# Side-chain requirements for a nanobody against RlpA

The target was the probable endolytic peptidoglycan transglycosylase RlpA from the Cyanobacteriota/Melainabacteria group.

Target sequence: MLKTIGTTFSAAFLCTTLAVVSAIASPTVKDFSGNADYYANCYHGKKTASGALHDKTKFMAAHRTLPFGTKVRITHRKTKKQCVVVINDRGPFTADRVIDVSYAAAQELGIVSGSKMVDCEVIAED

Starting nanobody, numbered sequentially: EVQLQASGGGLVQAGGSLRLSCAASRSLSSFYATGWYRQAPGKQRELVASILTSGTAFYPDSVKGRFAISRDNAENTVYLQMNSLKPEDTAVYYCNTNNRRGDEFWGQGTQVTVSS

In silico complex, binder last:
Amino acid sequence: MLKTIGTTFSAAFLCTTLAVVSAIASPTVKDFSGNADYYANCYHGKKTASGALHDKTKFMAAHRTLPFGTKVRITHRKTKKQCVVVINDRGPFTADRVIDVSYAAAQELGIVSGSKMVDCEVIAED
Amino acid sequence: EVQLQASGGGLVQAGGSLRLSCAASRSLSSFYATGWYRQAPGKQRELVASILTSGTAFYPDSVKGRFAISRDNAENTVYLQMNSLKPEDTAVYYCNTNNRRGDEFWGQGTQVTVSS
Repeated sequence: MLKTIGTTFSAAFLCTTLAVVSAIASPTVKDFSGNADYYANCYHGKKTASGALHDKTKFMAAHRTLPFGTKVRITHRKTKKQCVVVINDRGPFTADRVIDVSYAAAQELGIVSGSKMVDCEVIAED
Repeated sequence: EVQLQASGGGLVQAGGSLRLSCAASRSLSSFYATGWYRQAPGKQRELVASILTSGTAFYPDSVKGRFAISRDNAENTVYLQMNSLKPEDTAVYYCNTNNRRGDEFWGQGTQVTVSS
């Protein structure tokens, strides 16, 4: 009786241990992809939706729904250039873009000219 | 943790000069940009100057030609030279820095007062 429960328990817990590994793997990471663009110069010094000032020399970005303060690793799909941005604004509100980034981030990614396709990964911690 | 110490503020007559310093507790090479912001009573904080690791600097029109930002990597210090000061330059000046990881750090303010 206890051995039978232990055997069923062991088989179920082996599957459960795999589920526990899955639960640890990426609890807060949300990947997304699409076109990125960057802020025009006239936004430099303007208040963002978070209340922080937009600064073209900092690594900051707009996203429709991610919490302010969220860090996102952005990778250019073709060149694999990367940077990390902090979400502090809302938008873009057009269907063809997934993120708008500061000019500093756009330069680092190489999206000021050329292809703007990026892959984005939400970072759980820095 | 990054510590930024802003200093060099004070009282000066219009037309005078001041030099602000922002000393960092870590190498300036670990940052992407360092800058100065200011805030006068009842006004929004505004960007005054920024300098990239490359040495490229940016200024708004209100200070261009009067203010110069520079960096000294050996002293881990960024300077703001303010010339031809006007009463409207009166504000608390803050230094700020950021890195390519999206981290941002602020210093304590230093008061600049320009009398007419």

All structures were predicted, and effects on binding were judged from those models rather than measured.

## CDR2 and CDR3 beside target residues 57 to 59

The first trial, S50Y, replaced a CDR2 serine that rested against target T57. It would seem from the prediction that the mutation lowered affinity, and the starting design remained the current lead. The variant could not be placed reliably, perhaps because a ring was too bulky for a space that suited serine.

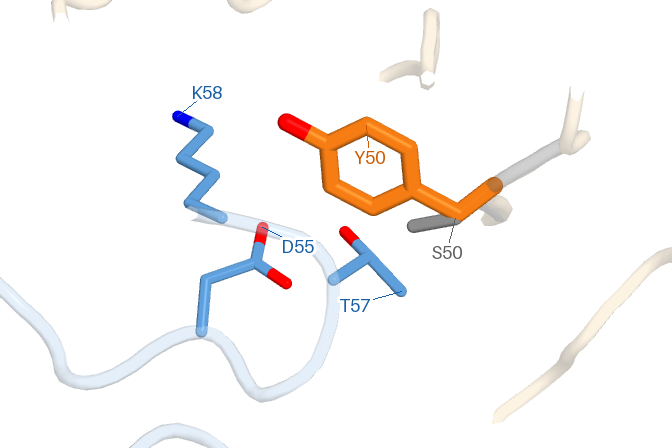
S50Y laid onto the earlier pose near target D55, T57 and K58, with the old side chain gray, the new one orange and target residues blue. Dashes in these pictures mark polar contacts in a single prediction; the discussion ignores those that don't recur across predictions.

G102L added a side chain to a CDR3 glycine that only grazed target F59, K71, V84 and V86. Against the current lead, it likely won on predicted binding, and it was carried forward. Leucine settled against target F59, V84 and V85, plausibly covering a hydrophobic patch that glycine had left open. The pose shifted: binder Y32 moved from target T57 and A104 toward C83 and V84, and binder Y37 lost its hydrogen bond to target D55.

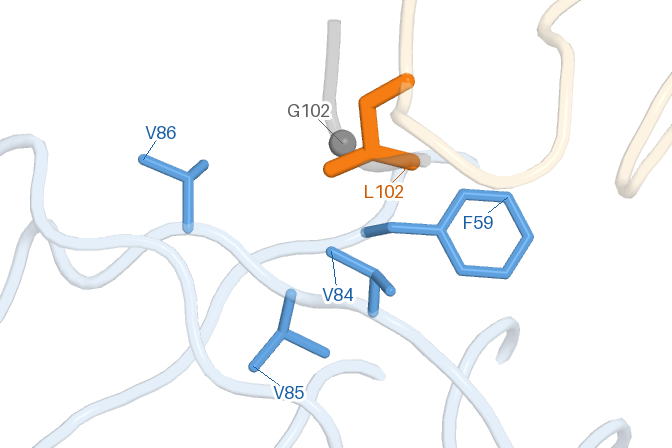
G102L with target F59, V84, V85 and V86.

S54A+E104T altered a CDR2 serine that brushed target Q107 and E108, and a CDR3 glutamate that formed a salt bridge with target K58. Modelled binding showed a large loss relative to the current lead, and the pair was dropped. No dependable pose emerged. Removing the charge that paired with the lysine was a plausible cause, although neither mutation was tested alone.

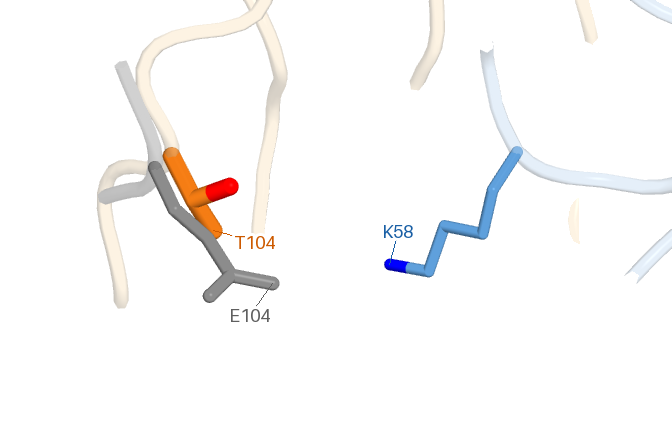
E104T laid onto the earlier pose beside target K58.

## The loop side chains and framework F58

Y32H changed a CDR1 tyrosine that lay against target F59, C83 and V84 and hydrogen-bonded to the V84 backbone. The variant was predicted to underperform the current lead by a wide margin and was discarded. Its placement was uncertain. In this pose, the shorter histidine may have been unable to reproduce the tyrosine's reach toward target V84.

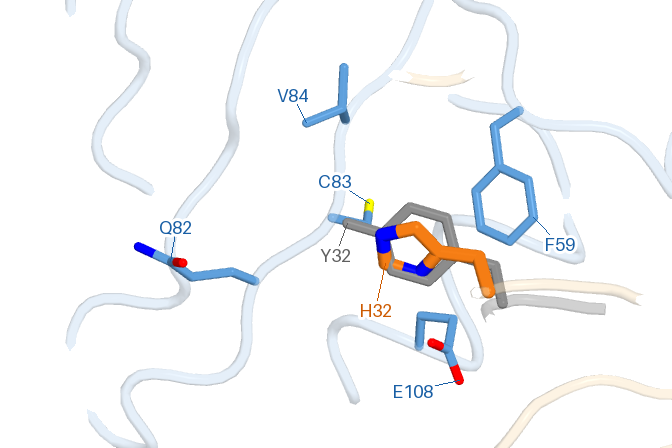
Y32H with target F59, Q82, C83, V84 and E108.

F58Y added a hydroxyl to the phenylalanine at the end of CDR2, which contacted target T57, Y103 and A104. Computed binding strength seemed far lower than for the current lead, so phenylalanine stayed. No trustworthy complex was obtained, possibly because the ring's tip had no room or partner for a polar group.

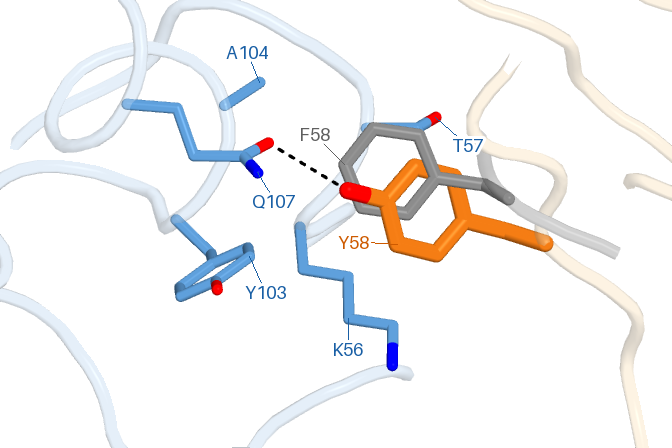
F58Y with target K56, T57, Y103, A104 and Q107.

R101Y replaced a CDR3 arginine whose only contact was a backbone hydrogen bond to target K71. With this mutation, the binder was expected to bind about equally well, and the current lead was retained. Tyrosine kept the same bond, suggesting that the main chain mattered more here than the side chain.

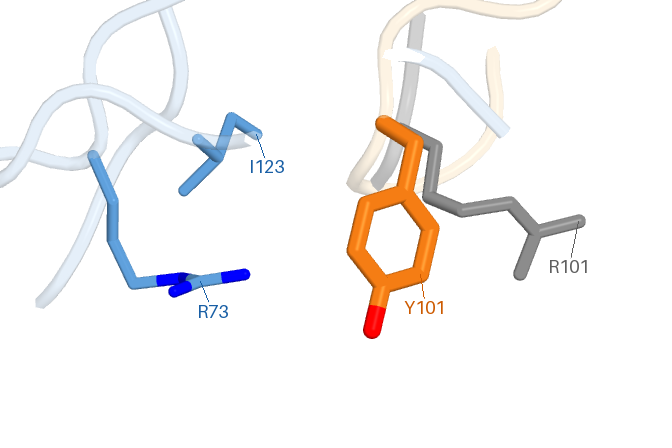
R101Y with target R73 and I123.

L52Y enlarged a CDR2 leucine that sat against target F59 and A104. The mutation appeared to leave predicted affinity lower and was not kept. Tyrosine preserved both contacts, reached target E108 and hydrogen-bonded to the target T57 backbone, but binder F58 lost touch with target Y103 and A104. The larger ring may have gained its contacts at its neighbour's expense.

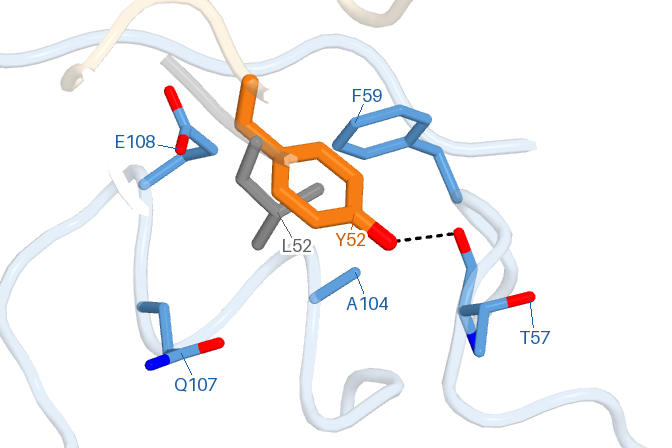
L52Y with target T57, F59, A104, Q107 and E108.

## The region between target K58 and E108

A33S+N98A changed a CDR1 alanine in slight contact with target F59 and a CDR3 asparagine in slight contact with target K58. Against the current lead, the pair likely won on modelled binding by a large margin, and it became the new lead. Serine hydrogen-bonded to the target T57 backbone, and both new side chains lay against target K58. The pose shifted again: binder Y32 left target C83 and V84 for K58 and the F59 backbone, while binder Y37 regained its bond to target D55. Small side chains probably allowed a closer fit around this target loop, but the two contributions could not be separated.

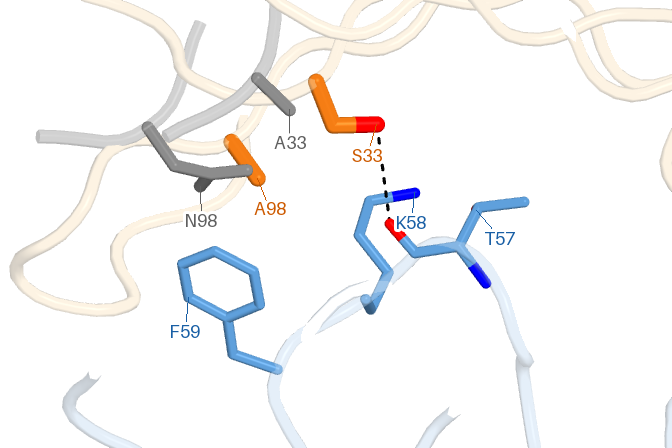
A33S+N98A with target T57, K58 and F59.

S54Y+R100I replaced the serine at the edge of target Q107 and a CDR3 arginine that was salt-bridged to target E108. The computed result was a large loss in binding, and the current lead stood. The new tyrosine met target K81 and E108, whereas isoleucine merely skimmed target V84. In the altered pose, binder Y32 and Y37 lost their hydrogen bonds to target F59 and D55. Either the missing salt bridge or the added bulk could have unseated the binder.

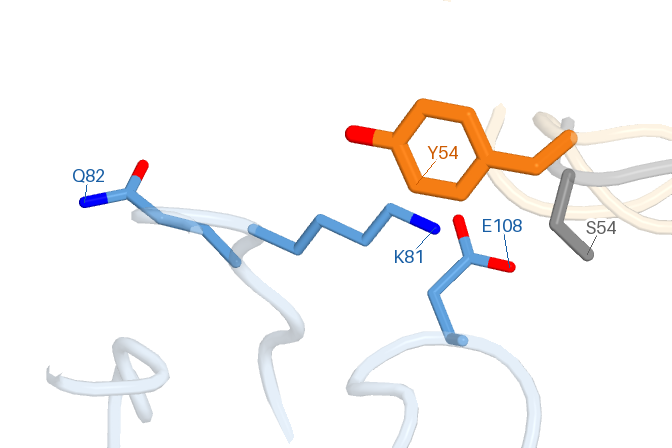
S54Y with target K81, Q82 and E108, the old binder laid onto the new pose.

Y32N+N96R changed the tyrosine, now against target K58 and F59 and bonded to the F59 backbone, together with a CDR3 asparagine hydrogen-bonded to target K58. The variant fell far short of the current lead in predicted binding and was set aside. It had no reliable pose. Arginine would have brought a positive charge beside the target lysine, and asparagine offered no ring to F59, so either could have contributed.

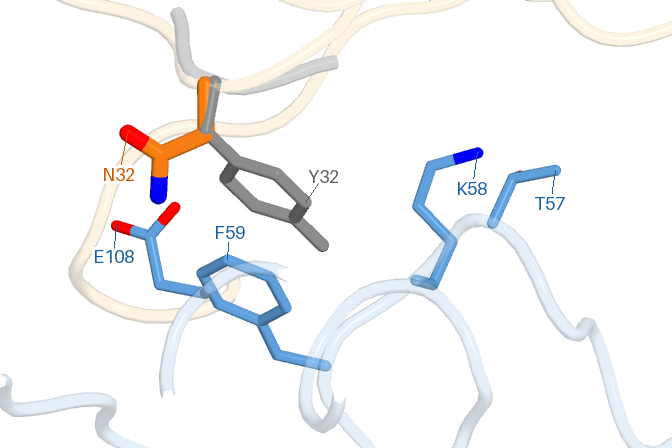
Y32N laid onto the earlier pose near target T57, K58, F59 and E108.

Y32F+F58Y removed the hydroxyl from that same tyrosine and added one to the phenylalanine, which now touched target K56, T57 and Y103. Expected binding strength was far below that of the current lead, and neither mutation was kept. The binder's position was unresolved. Because F58Y had already been costly alone, the trial said little about Y32F.

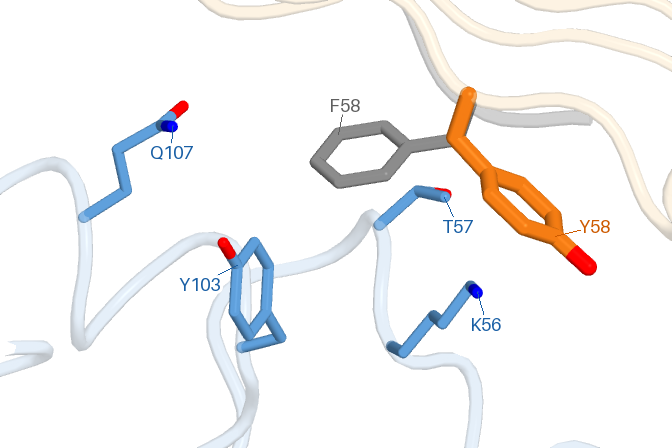
F58Y laid onto the earlier pose near target K56, T57, Y103 and Q107.

S54T+L102G altered the serine bordering target Q107 and removed the leucine side chain from target F59, K71, V84, V85 and V86. With both mutations, the binder was predicted to bind far worse, so the current lead was unchanged. Threonine made no persistent contact, and glycine only brushed target K71 and V86, although binder D103 gained a salt bridge with target K71. Given the earlier gain from G102L alone, uncovering the hydrophobic patch was the likelier cause.

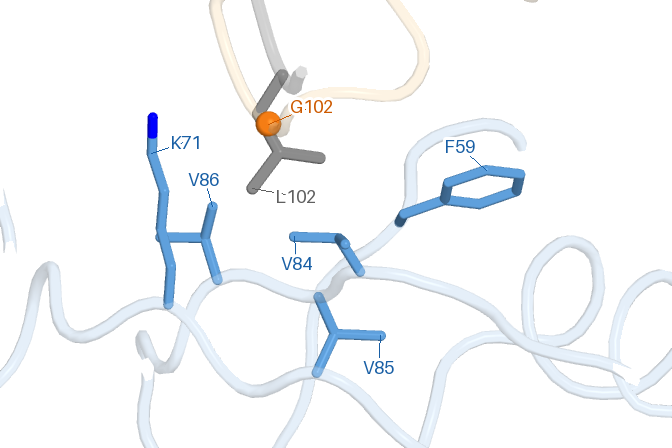
L102G with target F59, K71, V84, V85 and V86.

S33G+E104T removed two partners of target K58: the serine that also bonded to the target T57 backbone, and the salt-bridging glutamate. The pair seemed to leave modelled affinity far lower and was rejected. No credible pose was found. Both variants containing E104T had fared this way, which implicated the salt bridge without isolating it.

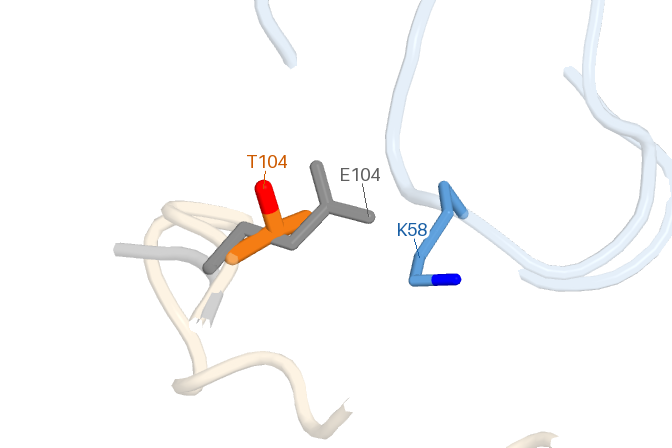
E104T laid onto the earlier pose next to target K58.

## Target F59 and the helix bearing Q107 and E108

Y32R+R100S replaced the tyrosine against target K58 and F59 and the arginine paired with target E108. Against the current lead, it likely lost heavily on predicted binding and was not carried forward. The complex was poorly defined. The pair removed both a ring and a salt bridge while putting a positive charge near target K58, and any of these may have mattered.

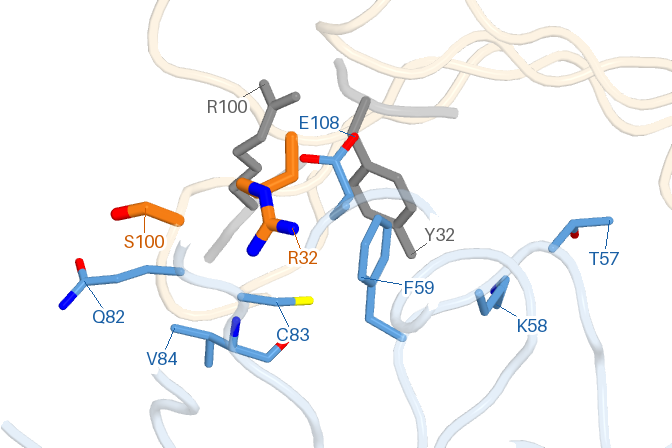
Y32R+R100S with target T57, K58, F59, V84 and E108.

S54T+R100L again changed the serine near target Q107 and the arginine bridged to target E108. Computed binding showed a loss relative to the current lead, which was retained. Threonine only grazed target E108, and leucine only grazed target F59. These faint contacts apparently could not replace the charge pair, although threonine's share in the loss was unknown.

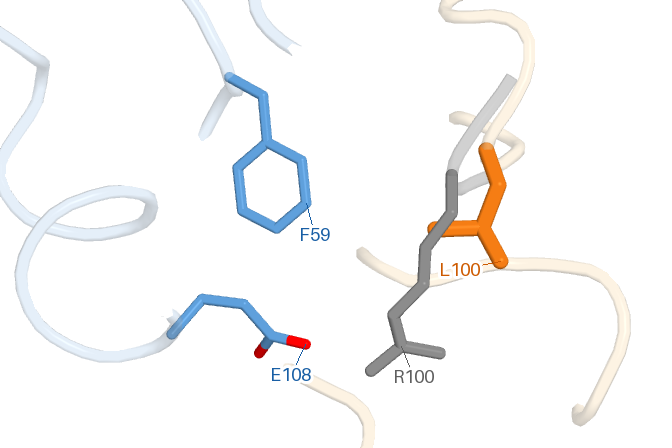
R100L with target F59 and E108.

Y32H+S54D changed the tyrosine that contacted target K58 and F59 and the serine that scarcely reached target Q107. The variant was predicted to outperform the current lead and replaced it. Histidine stayed against target F59 and hydrogen-bonded to the target T57 backbone, while aspartate hydrogen-bonded to target Q107. Binder L52 and R100 gained packing with target Y103 and E108, respectively. Y32H alone had been costly in the earlier pose, so histidine's value probably depended on the changes made since, on the accompanying aspartate, or on both.

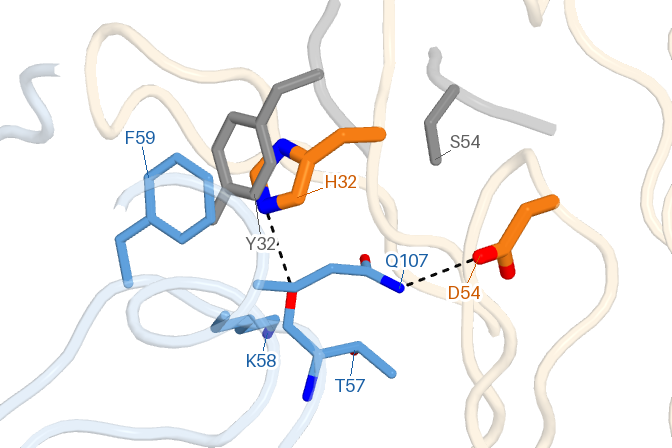
Y32H+S54D with target T57, K58, F59 and Q107.

L52F+L102I replaced two leucines, the first against target T57 and Y103 and the second against target F59, K71 and V84. Predicted binding strength seemed far lower than for the current lead, and both leucines stayed. The variant could not be positioned with confidence. Both replacements were hydrophobic, so shape was the probable problem, whether the ring at 52 or the branching nearer the backbone at 102.

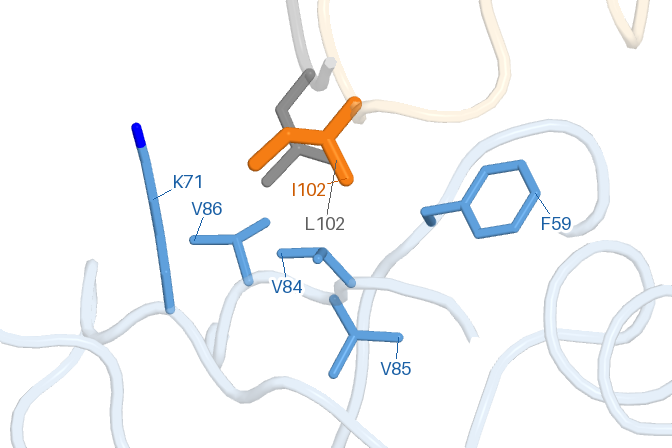
L102I with target F59, K71, V84, V85 and V86.

## The interface as a whole

The best design carried Y32H+A33S+S54D+N98A+G102L. It was predicted to bind far better than the starting nanobody, with a confidently modelled interface.

Final sequence: EVQLQASGGGLVQAGGSLRLSCAASRSLSSFHSTGWYRQAPGKQRELVASILTDGTAFYPDSVKGRFAISRDNAENTVYLQMNSLKPEDTAVYYCNTANRRLDEFWGQGTQVTVSS

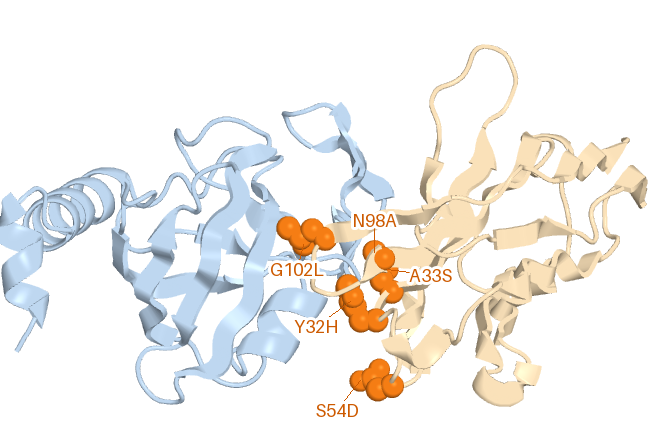
The final complex, with the target pale blue, the binder pale orange and side chains that differ from the start as orange spheres.

The predictions favored a close, largely polar fit around target D55 to F59. Target K58 was held by hydrogen bonds from binder Y37 and N96 and a salt bridge from binder E104. Small side chains suited binder positions 33, 50 and 98, with the two serines bonding to target T57 and D55. Histidine at 32 suited this pose when accompanied by aspartate at 54, which reached target Q107.

On the flanks, the models favored leucine at binder position 102 for the patch around target F59 and V84, leucine at 52 and phenylalanine at 58 against target T57 and Y103, and arginine at 100 opposite target E108. Position 101 tolerated tyrosine. The predictions argued against rings at 50 or 52, a hydroxyl on F58 and loss of the leucine at 102. They also discouraged giving up the charges at 100 and 104 or adding positive charge near target K58, although that evidence came only from paired mutations.